Editing a minibinder against archaeal ribonuclease P protein component 2

The target is ribonuclease P protein component 2, from Archaea.

Target sequence: MKDKPLPKSLREKKRYIAFQAYGQGIDQKAIGKAIYTSAGRLLGRLEMAKAGISIITFDEKTKKGILRVSTKYADHAKASLLFIQSIDDQETIVHSLVSSGMLKKAKAVLV

Starting binder sequence: QSELEKLLKILAKQFPKAFEVIIKLLIQRAKERKENGDDDDDDDEEIKEFLKEAMEIYEKQEKILAKFMKKQ

The predicted pose of the binder on its target:
Amino acid sequence: MKDKPLPKSLREKKRYIAFQAYGQGIDQKAIGKAIYTSAGRLLGRLEMAKAGISIITFDEKTKKGILRVSTKYADHAKASLLFIQSIDDQETIVHSLVSSGMLKKAKAVLV
Amino acid sequence: QSELEKLLKILAKQFPKAFEVIIKLLIQRAKERKENGDDDDDDDEEIKEFLKEAMEIYEKQEKILAKFMKKQ
């Protein structure tokens, strides 16, 4: 069944957050799990489902990545990065670099 | 040393915003508790513990970042 796309004013708005991690041996699955866990502690299960956090990309060499989140929960996602203590029992620091509604703008800081 | 100072300035700027998020969540949960007629303060203790953990994380990240920059 083919439906018309929703008007822009009805579409759920998303934010793309570029982030930086510090630590050893961090892969995309590990950083994703850490972000989901921290955000889940902050938001709880119901709000976490609404946040819709997903990892768009993560470069294992530079440890920079991009996550996507519902705009309503962008500040919560940024905060949850700072509250990550460890990944795979190794001390870790994660912080945001930029937040943008446009993926291209967020990607620009990854180079 | 200069790189460390830049990163510490980034963290010093971002953590107040992160604590604001926690405080807003505390206010929202207290409001919902009041609207539901729940006078139990158990949820307040849980959030206070989370705030304490968040402050400890902030202190740890400063040490950890210094370690990464110095290559101890």

Every structure and outcome here is a computer prediction, with nothing measured at the bench.

Q: In the binder's first helix, Phe15 rests against target Leu82 and Phe83, and Leu25 against target Leu42 and His76. What do F15N and L25E do together?

A: They are predicted to be strongly deleterious, and no reliable bound arrangement emerges. Polar side chains probably suit these largely greasy patches poorly, though either edit could be responsible.

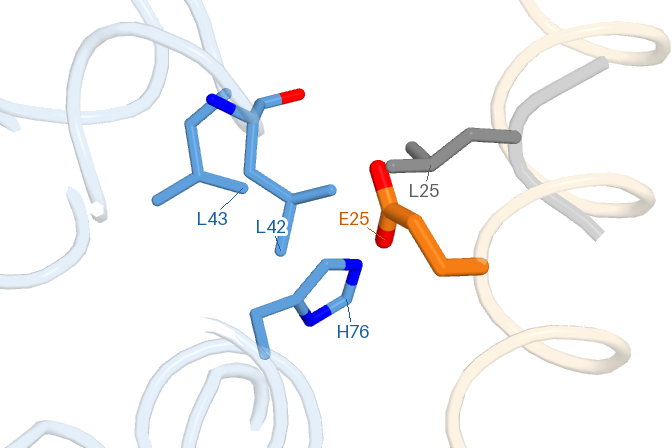
L25E near target Leu42, Leu43 and His76, with the old side chain gray, the new one orange and target residues blue. In every panel, a dashed line is a polar contact in that particular model; the text counts only contacts that most of the models share.

Q: On the second helix, binder Phe50 touches target Arg41, Leu42 and Phe83, while Ile57 touches target Phe83 and Gln85. How do F50W and I57T fare?

A: This candidate is predicted to be strongly deleterious, with its position on the target uncertain. A larger ring and a smaller, more polar side chain may between them spoil the fit around target Phe83.

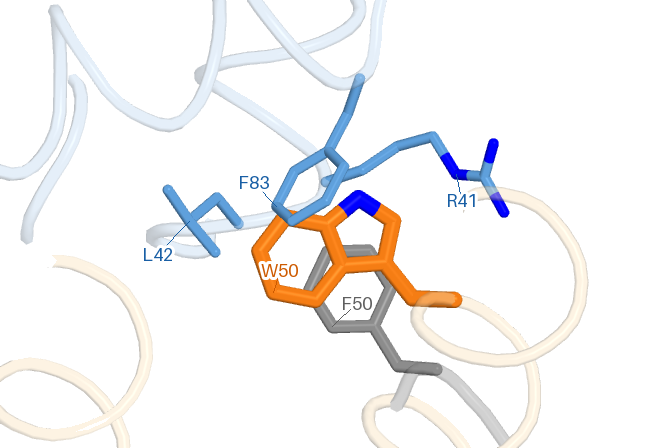
F50W with target Arg41, Leu42 and Phe83.

Q: F15Y adds a hydroxyl to the ring facing target Leu82 and Phe83, and E53D shortens the acid that forms a salt bridge with target Arg41. What follows?

A: The predicted effect is strongly deleterious. There is no dependable complex to inspect, but a buried hydroxyl or an overstretched salt bridge could explain it.

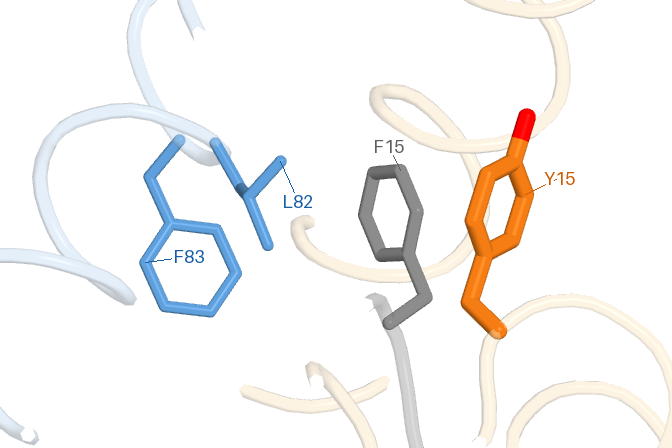
F15Y beside target Leu82 and Phe83.

Q: Binder Leu25 contacts target Leu42 and His76, and binder Leu65 contacts target Tyr22 and Ile93. What about L25Y with L65M?

A: The pair is predicted to be strongly deleterious, leaving the binder without a clear placement. Tyrosine may be too bulky at position 25, although this candidate cannot separate the edits.

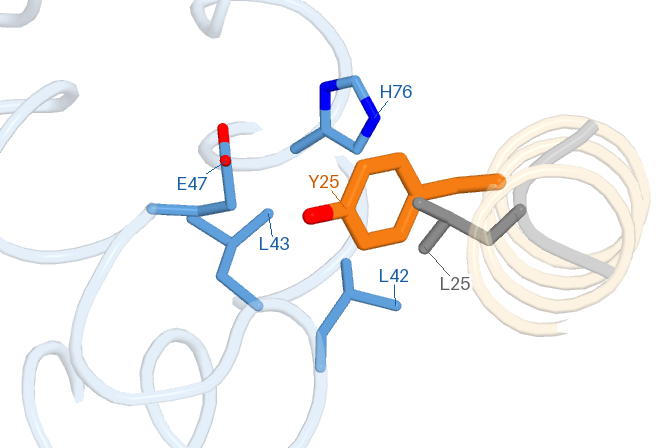
L25Y among target Leu42, Leu43, Glu47 and His76.

Q: Late in the second helix, binder Ile64 touches target Ile93, and Phe68 lies against target Tyr22, Gly23 and Ile93. What happens with I64T and F68Y?

A: They are predicted to be neutral and are not kept. Thr64 touches target Glu91 and Ile93. Tyr68 stays on target Tyr22 and Gly23 but trades Ile93 for Glu91, hydrogen bonding to its backbone. This area seems to tolerate uncharged polar groups.

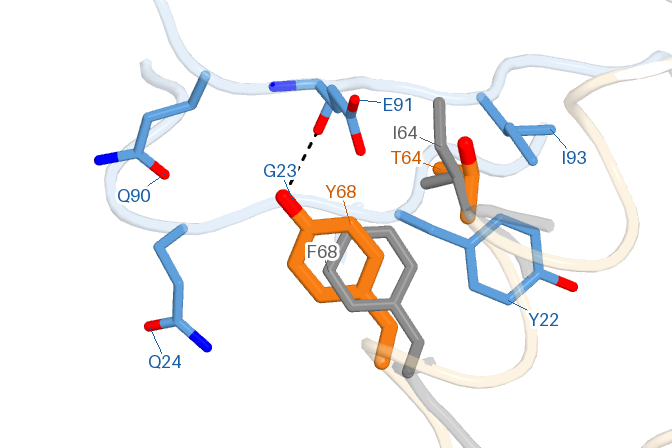
F68Y and I64T with target Tyr22, Gly23, Glu91 and Ile93.

Q: F68D replaces that same ring, on target Tyr22, Gly23 and Ile93, with a short acid. How does it do alone?

A: It is predicted to be strongly deleterious, and the binder cannot be placed with confidence. Aspartate likely gives up nonpolar packing while bringing a negative charge near target Glu91.

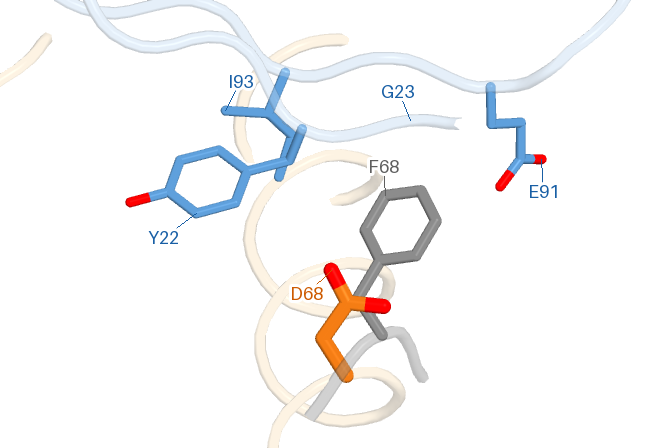
F68D near target Tyr22, Gly23, Glu91 and Ile93.

Q: Binder Leu65 and Phe68 both touch target Tyr22 and Ile93. What is the effect of L65K with F68L?

A: The combination is predicted to be deleterious. Lys65 makes no lasting contact, Leu68 only grazes target Ile93, and binder Phe50 loses target Arg41. Thinner hydrophobic cover over this patch is a plausible cause.

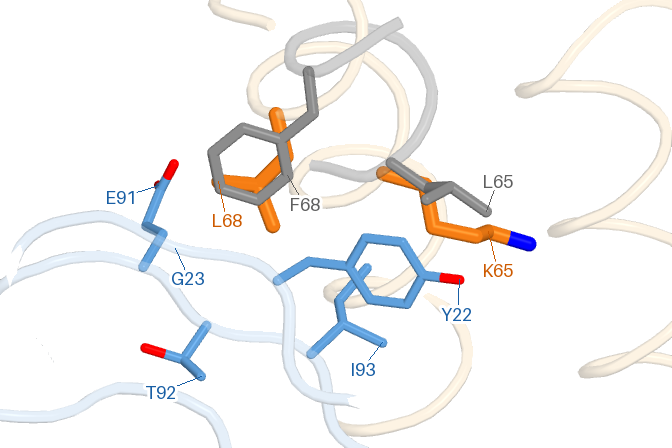
F68L and L65K with target Tyr22, Gly23 and Glu91 through Ile93.

Q: V21A trims a side chain touching target Asp75, His76 and Ala79, while I64W enlarges one touching target Ile93. Where does that lead?

A: The result is predicted to be neutral, so the starting sequence remains the best design so far. Ala21 just brushes target Asp75 and His76, while Trp64 leans on target Glu91 and hydrogen bonds to it. Both positions may be tolerant, or a gain may offset a loss.

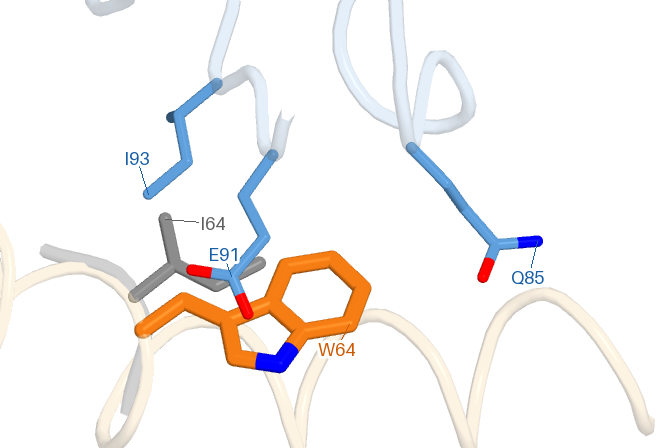
I64W with target Gln85, Glu91 and Ile93.

Q: In the second helix, binder Asp43 has no consistent target contact, and Lys67 forms a salt bridge with target Glu91. What do D43L and K67R bring?

A: They are predicted to be beneficial, and both are carried forward. Arg67 keeps the salt bridge, Leu43 has no regular target partner, and binder Leu25 loses target His76. Arginine's broad charged group might pair better with glutamate, or leucine might steady the helix in an acidic stretch. The contacts do not settle which.

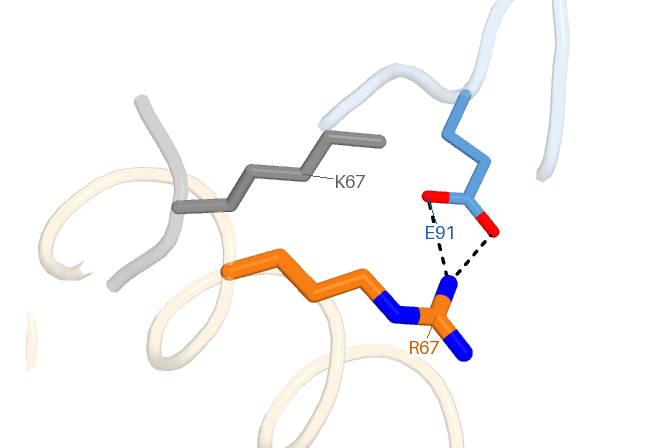
K67R beside target Glu91.

Q: In the best design so far, binder Phe15 touches target Leu82 and binder Ala54 touches target Phe83. How do F15M and A54V compare?

A: These edits are predicted to be deleterious. Met15 still reaches target Leu82, but Val54 has no stable contact and binder Phe68 loses target Ile93. Branched valine may fit poorly where alanine sat, or the ring at position 15 may be missed.

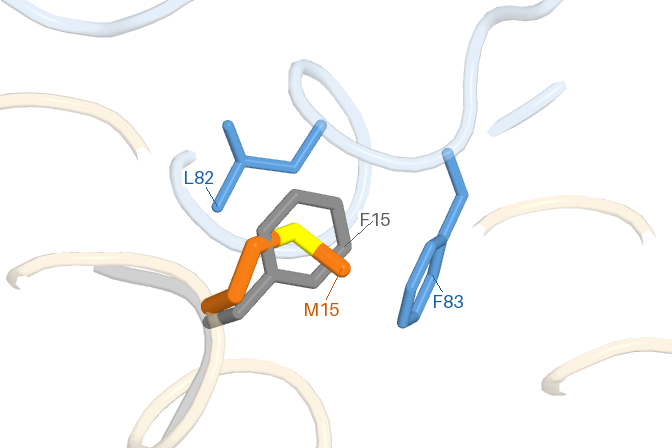
F15M with target Leu82 and Phe83.

Q: Binder Gln14 touches target Leu82 and hydrogen bonds to the backbone and side chain of target Ser96. Binder Val21 touches target Asp75 and His76. What comes of Q14H with V21A?

A: A strongly deleterious effect is predicted, with no trustworthy binding geometry. V21A appeared earlier in a neutral pair, so suspicion falls on Q14H, without proof. Histidine may be unable to reproduce glutamine's hydrogen bonds.

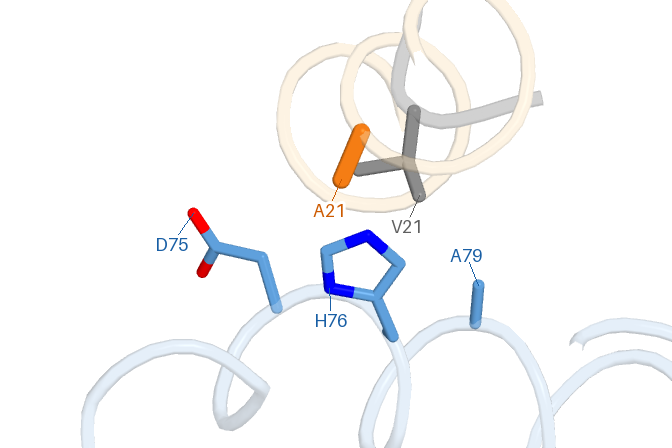
V21A near target Asp75, His76 and Ala79.

Q: Binder Arg29, in the first helix, hydrogen bonds to the backbone of target Leu42 and Leu43, whereas binder Lys60 has no regular target partner. What about R29Y and K60S?

A: Together they are predicted to be strongly deleterious, and the binding mode is unresolved. Losing arginine's grip on the backbone is a likely reason, though serine could also weaken the second helix.

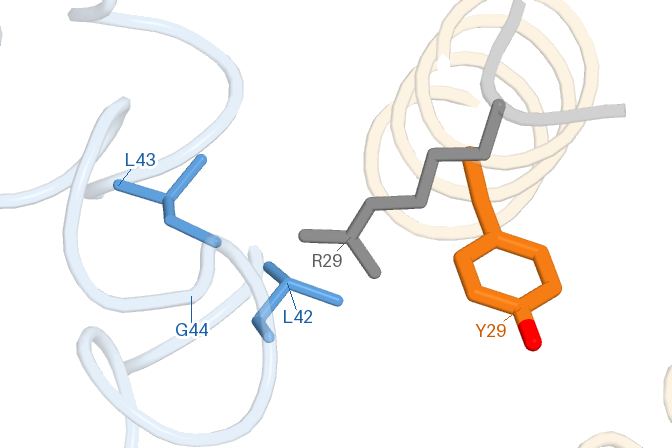
R29Y, overlaid on the earlier design's pose, with target Leu42, Leu43 and Gly44.

Q: V21T swaps a methyl for a hydroxyl on the side chain facing target Asp75 and His76. What does that do?

A: The edit is predicted to be beneficial and joins the best design so far. Thr21 touches the same residues, while binder Ala18 and Ile22 lose target Phe83. Threonine keeps valine's shape and may suit these polar neighbours better, although no new hydrogen bond appears.

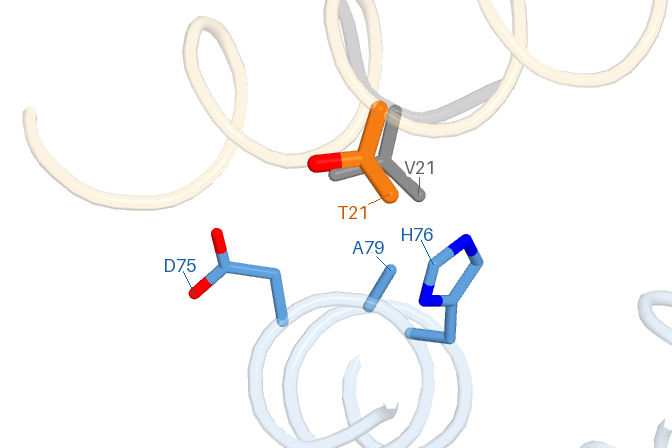
V21T with target Asp75, His76 and Ala79.

Q: Binder Leu25 now only skims target Leu42 and Leu43, and binder Lys71 lightly touches target Gln24. How do L25E and K71G turn out?

A: They are predicted to be strongly deleterious. Glu25 touches target Leu42 and even hydrogen bonds to His76, while Gly71 makes no persistent contact. The contacts alone do not explain the drop, but partly burying a charge could be costly, as could glycine in a helix.

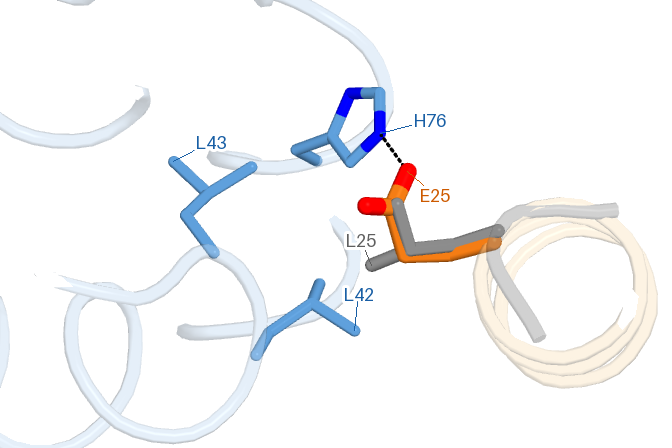
L25E beside target Leu42, Leu43 and His76.

Q: Binder Leu7, in the first helix, touches target Tyr22, and binder Phe68 covers target Tyr22, Gly23 and Ile93. What happens with L7I and F68M?

A: This candidate is predicted to be beneficial, so both edits stay. Ile7 and Met68 each contact target Tyr22, and binder Leu11 gains target Ile93. The nonpolar side chains may settle together more comfortably, but neither edit can take sole credit.

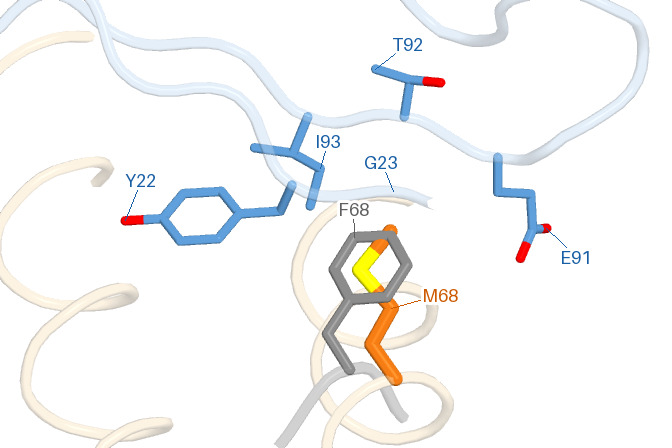
F68M with target Tyr22, Gly23 and Glu91 through Ile93.

Q: Binder Leu65 now rests on target Ile93. What does L65M do by itself?

A: It is predicted to be neutral and is not kept. Met65 reaches target Tyr22 as well as Ile93, and binder Ala18 regains target Phe83, so extra contacts need not mean improvement. Either nonpolar side chain seems adequate, suggesting that L25Y was the trouble in the earlier pairing.

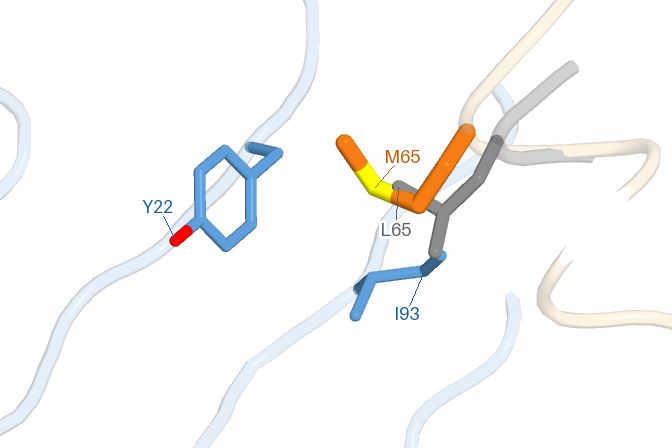
L65M near target Tyr22 and Ile93.

The best design overall carries L7I, V21T, D43L, K67R and F68M. It is predicted to be far better than the start, with a confidently modelled interface.

Final binder sequence: QSELEKILKILAKQFPKAFETIIKLLIQRAKERKENGDDDDDLDEEIKEFLKEAMEIYEKQEKILARMMKKQ

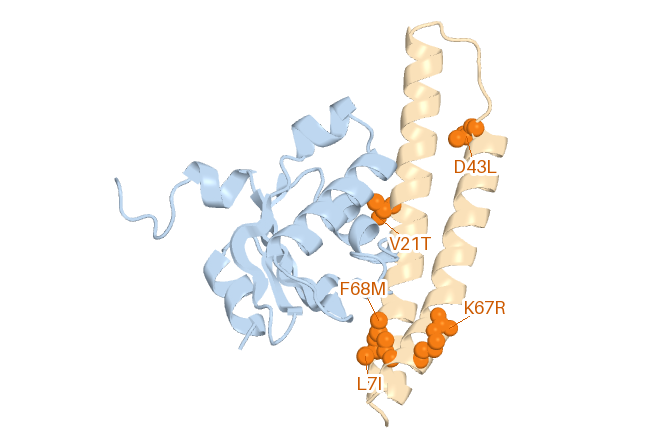
The whole final complex, with the target pale blue, the binder pale orange and side chains that differ from the start as orange spheres.

The predictions favor a binder whose helices cover two nonpolar areas of this target. Binder Phe15, Ala18, Ile22, Phe50, Ala54 and Ile57 cover target Leu42, Ala79, Leu82 and Phe83. Every candidate that alters this group fares worse, though always through paired edits. Binder Ile7, Ile10, Leu11, Ile64, Leu65 and Met68 cover target Tyr22, Ile93 and His95. This area is more forgiving, accepting several uncharged side chains at positions 64 and 68, and leucine or methionine at 65.

Around those areas, the favored polar residues are glutamine at 14 for target Ser96, threonine at 21 beside target Asp75 and His76, arginine at 29 for the backbone of target Leu43, and arginine at 67 for target Glu91. Binder Gln61 also hydrogen bonds to the backbone of target Leu82, though no edit tests it.

The clearest thing to avoid is aspartate at binder position 68. With less certainty, the predictions also argue against glutamate or tyrosine at 25, lysine at 65, extra bulk at 50 or 54, and replacing binder Gln14, Phe15 or Arg29.